# Side-chain changes in a nanobody against a FeoA-like protein

The target is the ferrous iron transporter FeoA-like domain-containing protein from Erysipelotrichaceae.

Target sequence: MPLTLADVGKAYTIVRITGKDEVRTHLRNLGFVENGIVSIVSSINGNLIVEVKDCRMAMNESLARRIMV

Starting nanobody, numbered sequentially along its chain: QVQLVESGGGLVQPGGSLRLSCAASRSLSYIIWVGWYRQAPGKERESVASHLTGLPPEYADSVKGRFTISRDNAKNTVYLQMNSLKPEDTAVYYCTTLDDDDDDLSWGQGTQVTVSS

Computed backbone of the complex, before any changes:
Amino acid sequence: MPLTLADVGKAYTIVRITGKDEVRTHLRNLGFVENGIVSIVSSINGNLIVEVKDCRMAMNESLARRIMV
Amino acid sequence: QVQLVESGGGLVQPGGSLRLSCAASRSLSYIIWVGWYRQAPGKERESVASHLTGLPPEYADSVKGRFTISRDNAKNTVYLQMNSLKPEDTAVYYCTTLDDDDDDLSWGQGTQVTVSS
Repeated sequence: MPLTLADVGKAYTIVRITGKDEVRTHLRNLGFVENGIVSIVSSINGNLIVEVKDCRMAMNESLARRIMV
Repeated sequence: QVQLVESGGGLVQPGGSLRLSCAASRSLSYIIWVGWYRQAPGKERESVASHLTGLPPEYADSVKGRFTISRDNAKNTVYLQMNSLKPEDTAVYYCTTLDDDDDDLSWGQGTQVTVSS
């Protein structure tokens, strides 16, 4: 499923990063990789705070939908 | 944005079967992920079945062995075969898809499934 449909506060394993090459490269550089662990810390007005590799970062729903769990 | 139209819902007795259809306005070849979700009155929407292209389908534990997701590329249609239906399967069923290039999820309008004697 796209990460935007995942439950807040649960840990998920990344199974695929989708989208255009620039988007996939950007997410990889931020630490989102296949078999990596991701969670949603909060989701407010279409803005997510996500956690990967003990780092929290903000992203919009458009970017988060590229992370398949 | 892809247009999605669900059909095939209705009233059925416990132990019965229904096949839901999700007709897409685009070729299914552009769709990388499909999900079937349901929402019962007073409950949160929940995942029922999903398919990420290249991987096996996934099912909620409550429907495993009873429900099957499939597709017919010639008809641009995704199906949910629902067997051995129970009263707890009563909900509005929604189809959702993700395109490889689309920034938004597409959702259908939903189709009502009612399992009652």

Every structure and binding outcome here comes from prediction, and none from measurement.

## Design 1: p.Leu55Arg

The change p.Leu55Arg puts a positive charge in the binder's CDR2, where leucine only grazes target Arg16. Predicted affinity is essentially unchanged, so the starting nanobody remains the current lead. Arg55 rests against target Val15, perhaps using its hydrocarbon stem much as a leucine would.

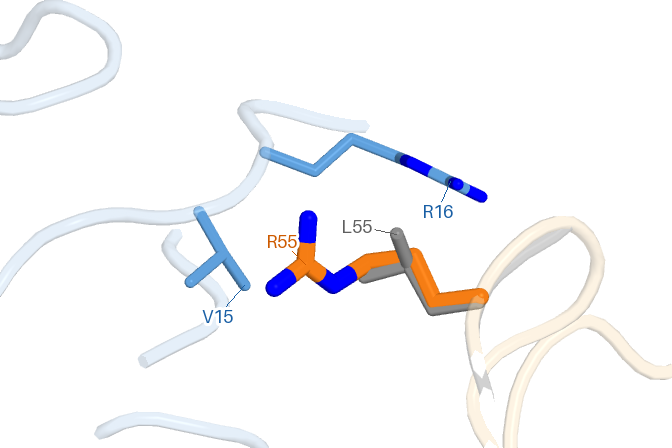
The p.Leu55Arg site, with the old side chain in gray, the new one in orange, and target Val15 and Arg16 in blue. Dashes in these pictures mark polar contacts in a single prediction; the description keeps to bonds found in a majority of the models.

## Design 2: p.Trp33Leu

Binder Trp33, in CDR1, lies against target Met1, Pro2, Leu5 and Met68. With p.Trp33Leu, predicted affinity is far lower than that of the current lead. No reliable binding arrangement emerges, so new contacts cannot be assigned. Leucine is hydrophobic too, but probably too small to cover this nonpolar patch.

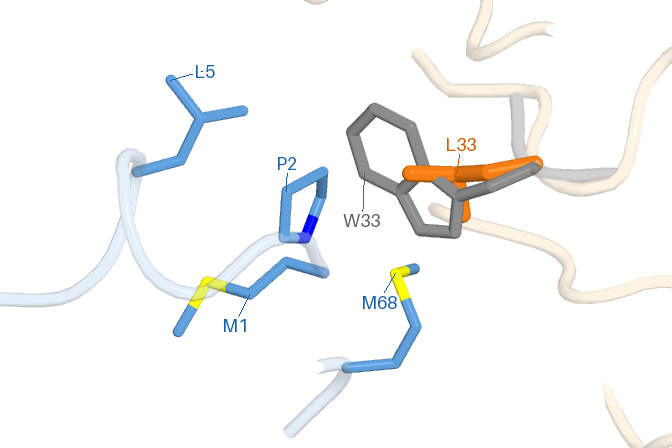
The p.Trp33Leu variant laid onto the earlier pose, beside target Met1, Pro2, Leu5 and Met68.

## Design 3: p.Asp103Glu

In CDR3, p.Asp103Glu lengthens an acidic residue that hydrogen-bonds to target Ser62 and has a backbone hydrogen bond with target Arg65. The predicted effect is neutral. Glu103 keeps the backbone bond but loses Ser62, suggesting that the aspartate's bond to serine contributes little overall.

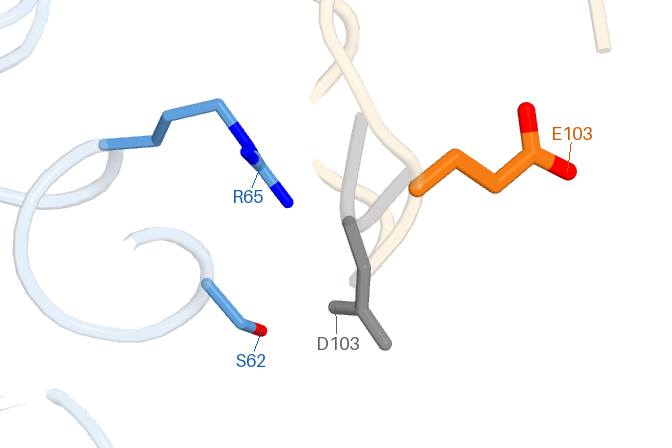
The change p.Asp103Glu near target Ser62 and Arg65.

## Design 4: p.Trp33Tyr

The change p.Trp33Tyr substitutes a smaller, more polar aromatic group for the indole covering target Met1, Pro2, Leu5 and Met68. Predicted affinity decreases, and tryptophan stays. Tyr33 keeps the other contacts but no longer reaches Leu5, so the breadth of the ring system appears to matter.

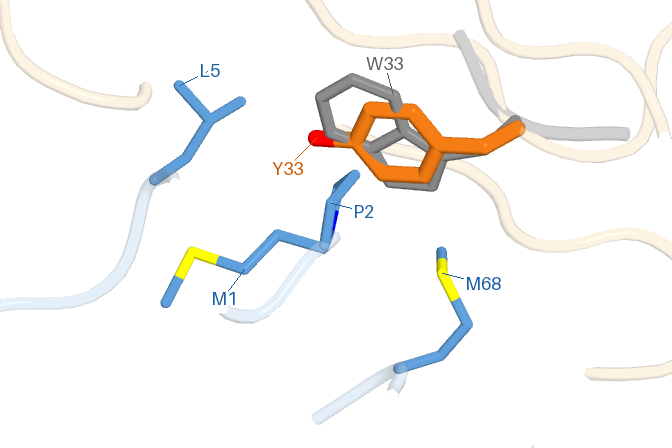
The change p.Trp33Tyr among target Met1, Pro2, Leu5 and Met68.

## Design 5: p.Leu55Phe

Here p.Leu55Phe places an aromatic ring where the CDR2 leucine brushes target Arg16. The modelled interface deteriorates relative to the current lead. Phe55 makes only glancing contact with target Val15, and a rigid ring may settle here less easily than flexible leucine or arginine.

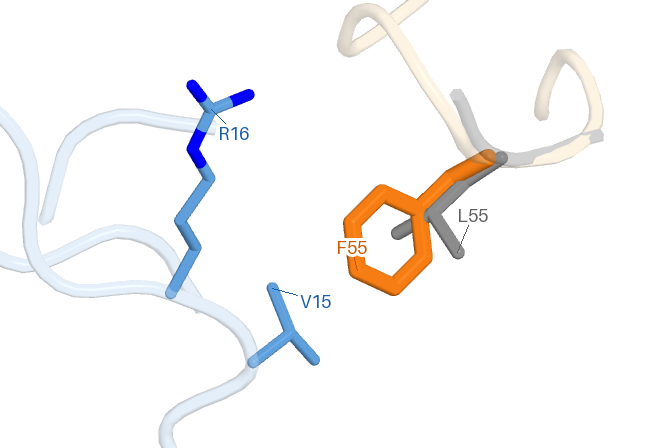
The change p.Leu55Phe beside target Val15 and Arg16.

## Design 6: p.Asp103Asn

With p.Asp103Asn, an amide of similar size replaces the carboxylate of the CDR3 residue bonded to target Ser62 and Arg65. Predicted affinity increases, and this design becomes the current lead.

Asn103 keeps those bonds, adds a hydrogen bond to the backbone of Ser62, and leans on target Arg66. An amide can donate hydrogen bonds as well as accept them, which may explain why asparagine helps where glutamate does not. The gain comes despite losses nearby: binder Asp99 and Asp102 give up backbone hydrogen bonds with Arg66, and binder Asp104 loses its salt bridge to Arg65.

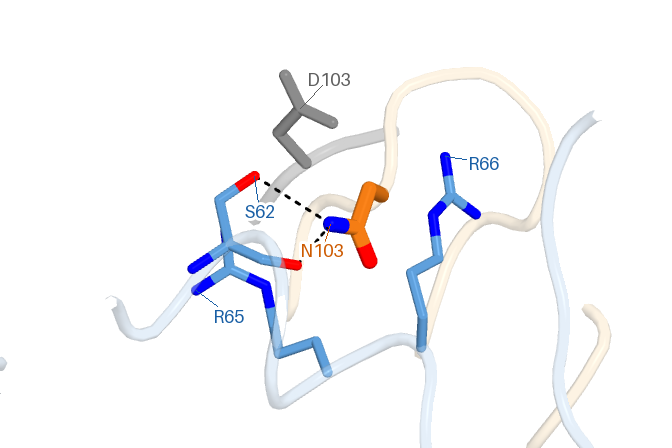
The change p.Asp103Asn with target Ser62, Arg65 and Arg66.

## Design 7: p.Tyr30Gly + p.Leu98Phe

The pair p.Tyr30Gly + p.Leu98Phe removes a CDR1 side chain with no lasting target contact and enlarges a CDR3 leucine that now touches target Pro2, Arg65 and Met68. The predicted effect is positive, and both changes join the current lead.

Gly30 still has no partner, and Phe98 meets the same residues as leucine. Elsewhere, binder Asp100 gains hydrogen bonds to target Thr18 and the backbone of target Gly19, while binder Asn103 gains one to Arg65. The ring may fill its space better, or glycine may let the loops adjust, but neither change can be credited alone.

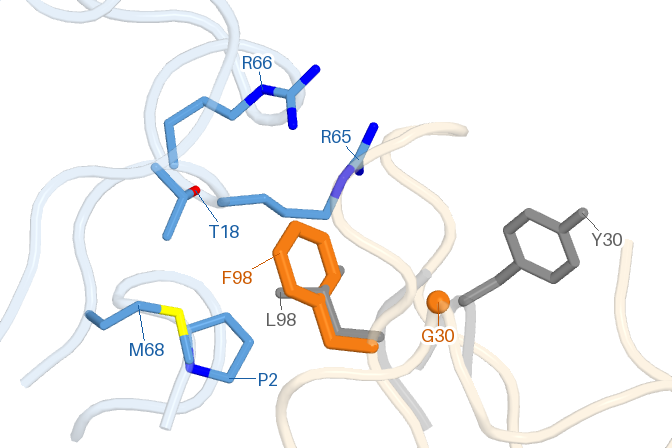
The pair p.Tyr30Gly + p.Leu98Phe, with target Pro2, Thr18, Arg65, Arg66 and Met68.

## Design 8: p.Leu55Phe

The change p.Leu55Phe returns in a background where the leucine sits against target Val15. Predicted affinity is lower than for the current lead. Phe55 also contacts Val15, so the contacts do not explain the decline, though an awkward fit of the ring remains plausible.

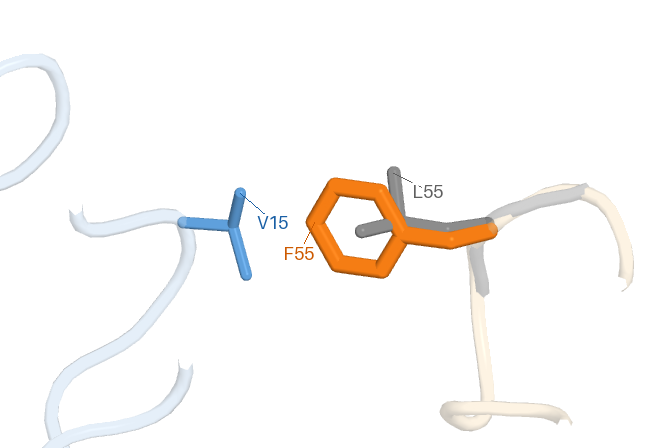
The change p.Leu55Phe next to target Val15.

## Design 9: p.Ile31Val

In CDR1, p.Ile31Val trims a carbon from a residue that has no persistent contact with the target. Predicted affinity is higher, and the change is carried into the current lead. Val31 has no such contact either. Any benefit is presumably indirect, perhaps through the positioning of its binder neighbours Ile32 and Trp33.

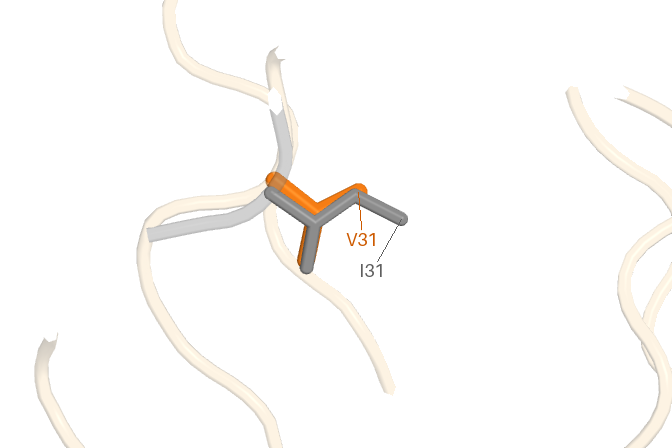
The p.Ile31Val site, with no target residue close enough to draw.

## Design 10: p.Trp33Tyr + p.Leu105Phe

The combination p.Trp33Tyr + p.Leu105Phe alters the tryptophan over target Met1, Pro2, Leu5 and Met68, along with a CDR3 leucine against target Leu5 and Arg65. The modelled interface deteriorates sharply, and neither change is kept.

Tyr33 retains only Met1 and Pro2, while Phe105 adds Pro2 to the leucine's partners. Binder Asn103 trades a hydrogen bond to Arg65 for simple packing. Tyrosine is unfavorable by itself in design 4 and probably contributes, but the phenylalanine's share is unknown.

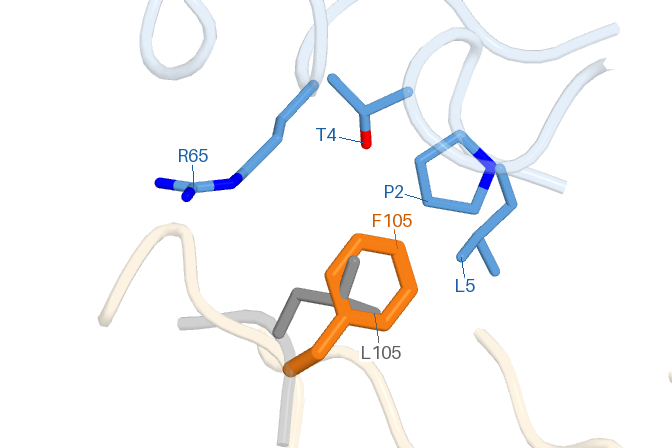
The change p.Leu105Phe with target Pro2, Thr4, Leu5 and Arg65.

## Design 11: p.Leu55Arg

Now p.Leu55Arg is applied to the current lead, whose leucine contacts target Val15. Predicted affinity holds level, and leucine stays. Arg55 preserves the contact, consistent with a site that accepts a flexible chain even when its tip is charged.

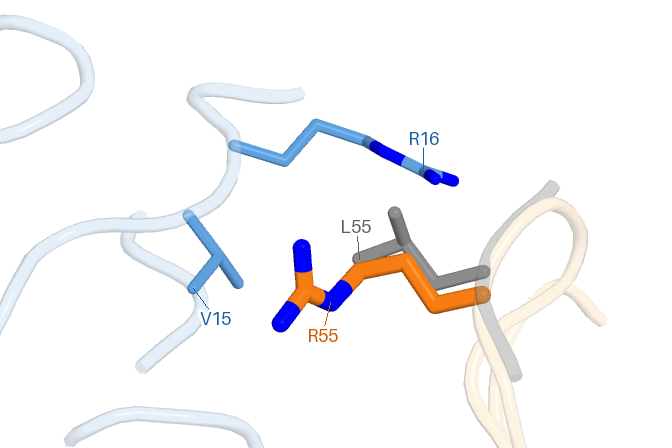
The change p.Leu55Arg alongside target Val15 and Arg16.

## Design 12: p.Leu55Arg + p.Pro57Lys

The pair p.Leu55Arg + p.Pro57Lys adds positive charges to CDR2, replacing the leucine on target Val15 and a proline with no stable target partner. The modelled interface is about as good as before. Arg55 lies on Val15 and Lys57 stays unengaged, so the added charge seems to find nothing to pair with.

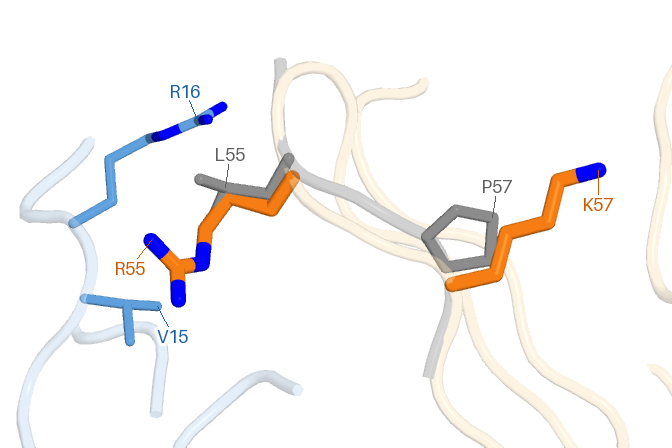
The pair p.Leu55Arg + p.Pro57Lys, with target Val15 and Arg16.

## Design 13: p.Leu52His

Binder Leu52, in CDR2, nestles against target Arg16 and Met68, and p.Leu52His exchanges it for a polar ring. Predicted affinity decreases greatly, so the current lead stands. His52 keeps Met68 but loses Arg16. An aliphatic side chain probably suits the methionine and the arginine's hydrocarbon stem better than imidazole, whose nitrogens are costly to bury without partners.

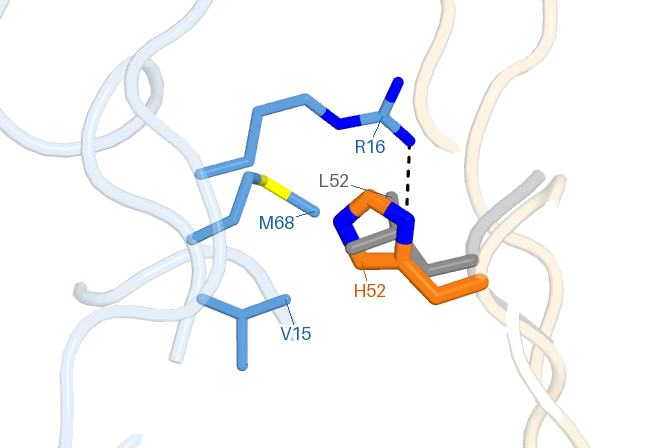
The change p.Leu52His near target Val15, Arg16 and Met68.

## Design 14: p.Leu28Ile + p.Ser29Asp

The changes p.Leu28Ile + p.Ser29Asp alter branching and charge at CDR1 positions without sustained target contact. Their predicted effect is neutral, and neither is adopted. The new residues also find no regular partner, which probably explains the tolerance.

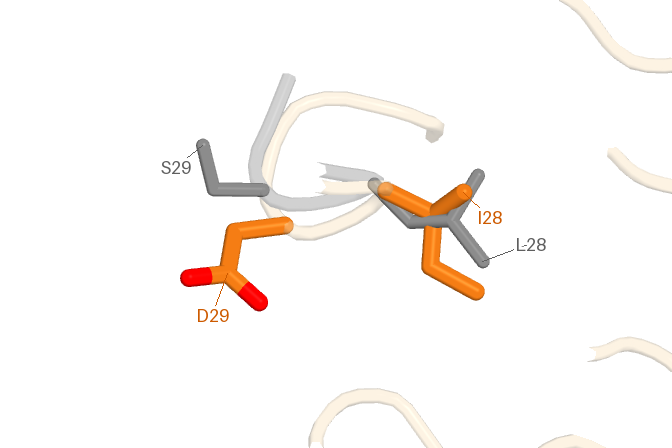
The pair p.Leu28Ile + p.Ser29Asp, with no target residue within drawing range.

## Design 15: p.Thr53Ile

In CDR2, p.Thr53Ile removes the hydroxyl from a residue that shares a backbone hydrogen bond with target Arg16. Predicted affinity roughly matches that of the current lead. Ile53 maintains the bond, which apparently does not need a polar side chain.

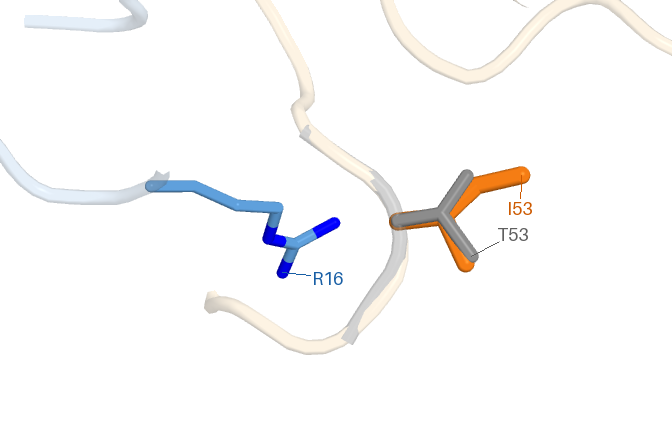
The change p.Thr53Ile beside target Arg16.

## Design 16: p.Leu28Ile

On its own, p.Leu28Ile moves the branch point of a CDR1 side chain that lacks a consistent target partner. Predicted affinity stays about the same. Ile28 is likewise unengaged, in keeping with design 14.

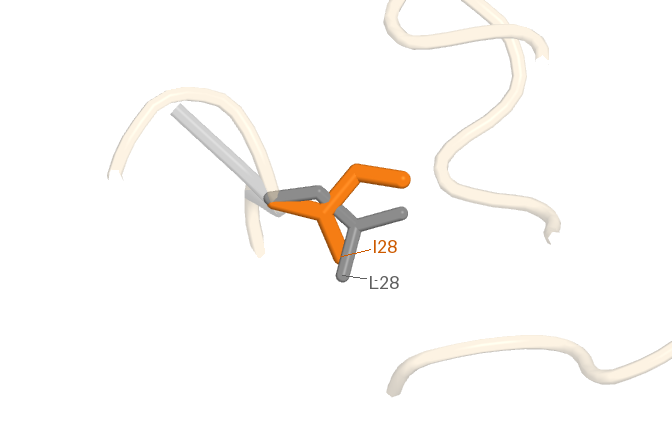
The p.Leu28Ile site, with no target residue near enough to show.

## Design 17: p.Pro57Lys

The single change p.Pro57Lys swaps a CDR2 proline with no lasting target contact for a flexible, charged residue. The modelled interface neither improves nor deteriorates appreciably. Lys57 gains no partner, and the proline's rigidity seems dispensable.

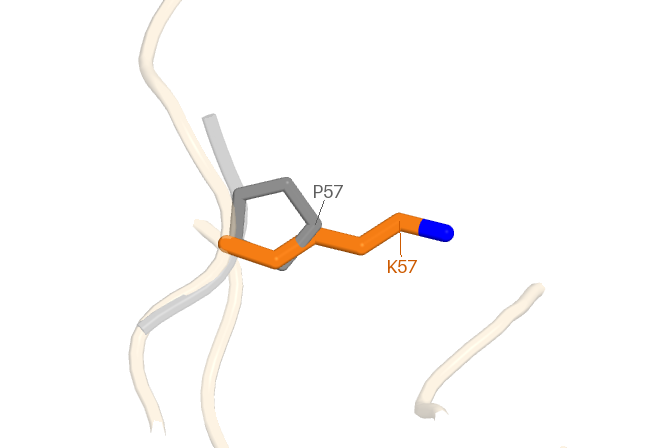
The p.Pro57Lys site, too far from the target for any of its residues to appear.

## Design 18: p.Gly54Asp

The change p.Gly54Asp introduces an acid where a CDR2 glycine skims target Arg16. The predicted effect is negligible. Asp54 touches the arginine just as lightly and forms no salt bridge, perhaps because the opposite charges are poorly oriented for pairing.

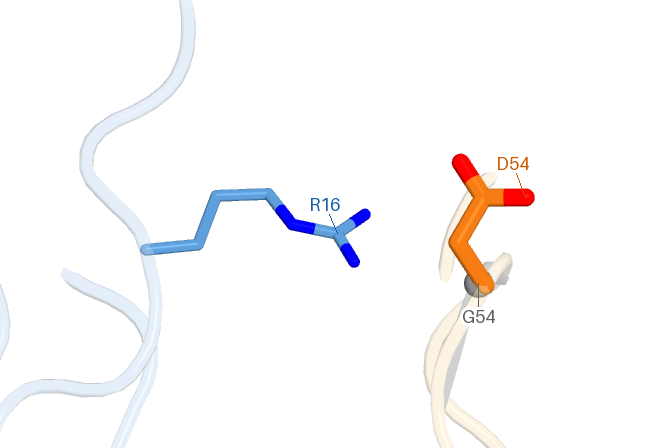
The change p.Gly54Asp near target Arg16.

## Design 19: p.Thr53Ser

With p.Thr53Ser, the CDR2 residue that has a backbone hydrogen bond to target Arg16 loses a methyl group. Predicted affinity is much the same, and threonine stays. Serine keeps the bond, as isoleucine does, suggesting that the main chain does the work here.

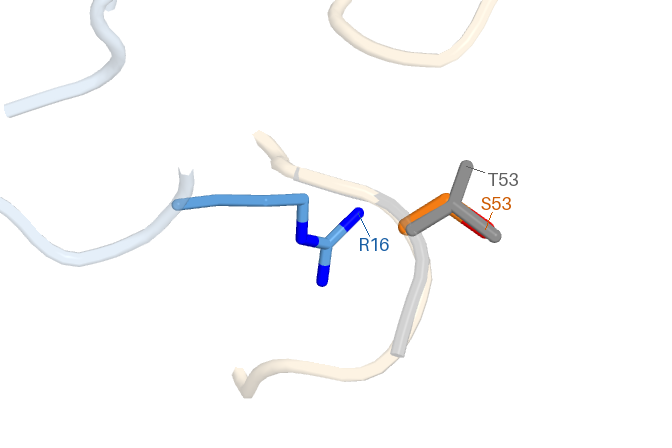
The change p.Thr53Ser next to target Arg16.

## What the predictions favor

The best design overall is design 9, carrying p.Tyr30Gly + p.Ile31Val + p.Leu98Phe + p.Asp103Asn. Its predicted affinity is far higher than the starting nanobody's, and its interface is modelled with confidence.

Final sequence: QVQLVESGGGLVQPGGSLRLSCAASRSLSGVIWVGWYRQAPGKERESVASHLTGLPPEYADSVKGRFTISRDNAKNTVYLQMNSLKPEDTAVYYCTTFDDDDNDLSWGQGTQVTVSS

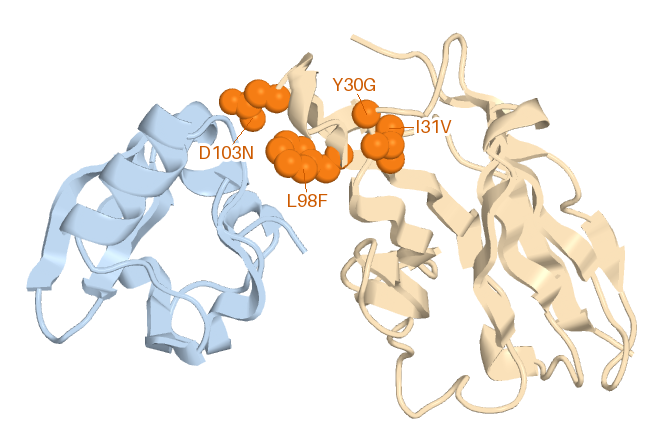
The whole final complex, with the target pale blue, the binder pale orange, and side chains that differ from the start as orange spheres.

The predictions favor broad nonpolar coverage of target Met1, Pro2, Leu5 and Met68. Tryptophan is preferred at binder position 33, and leucine at 52, where it spans target Met68 and Arg16. Binder Phe98, Leu105 and framework Trp107 complete this cover, with Ile32 on target Thr18 and Leu55 on target Val15. Phe98 is supported only together with Gly30, while Val31 appears to help indirectly.

On the polar side, they favor a neutral amide at binder position 103, bonding to target Ser62 and Arg65. Binder Asp100 accompanies it, with hydrogen bonds to target Thr18 and Gly19 and a salt bridge to target Arg66.

Binder positions 28, 29, 53, 54 and 57 tolerate the changes tried, and added charge brings no predicted gain. The predictions argue against a smaller side chain at 33, histidine at 52 and phenylalanine at 55.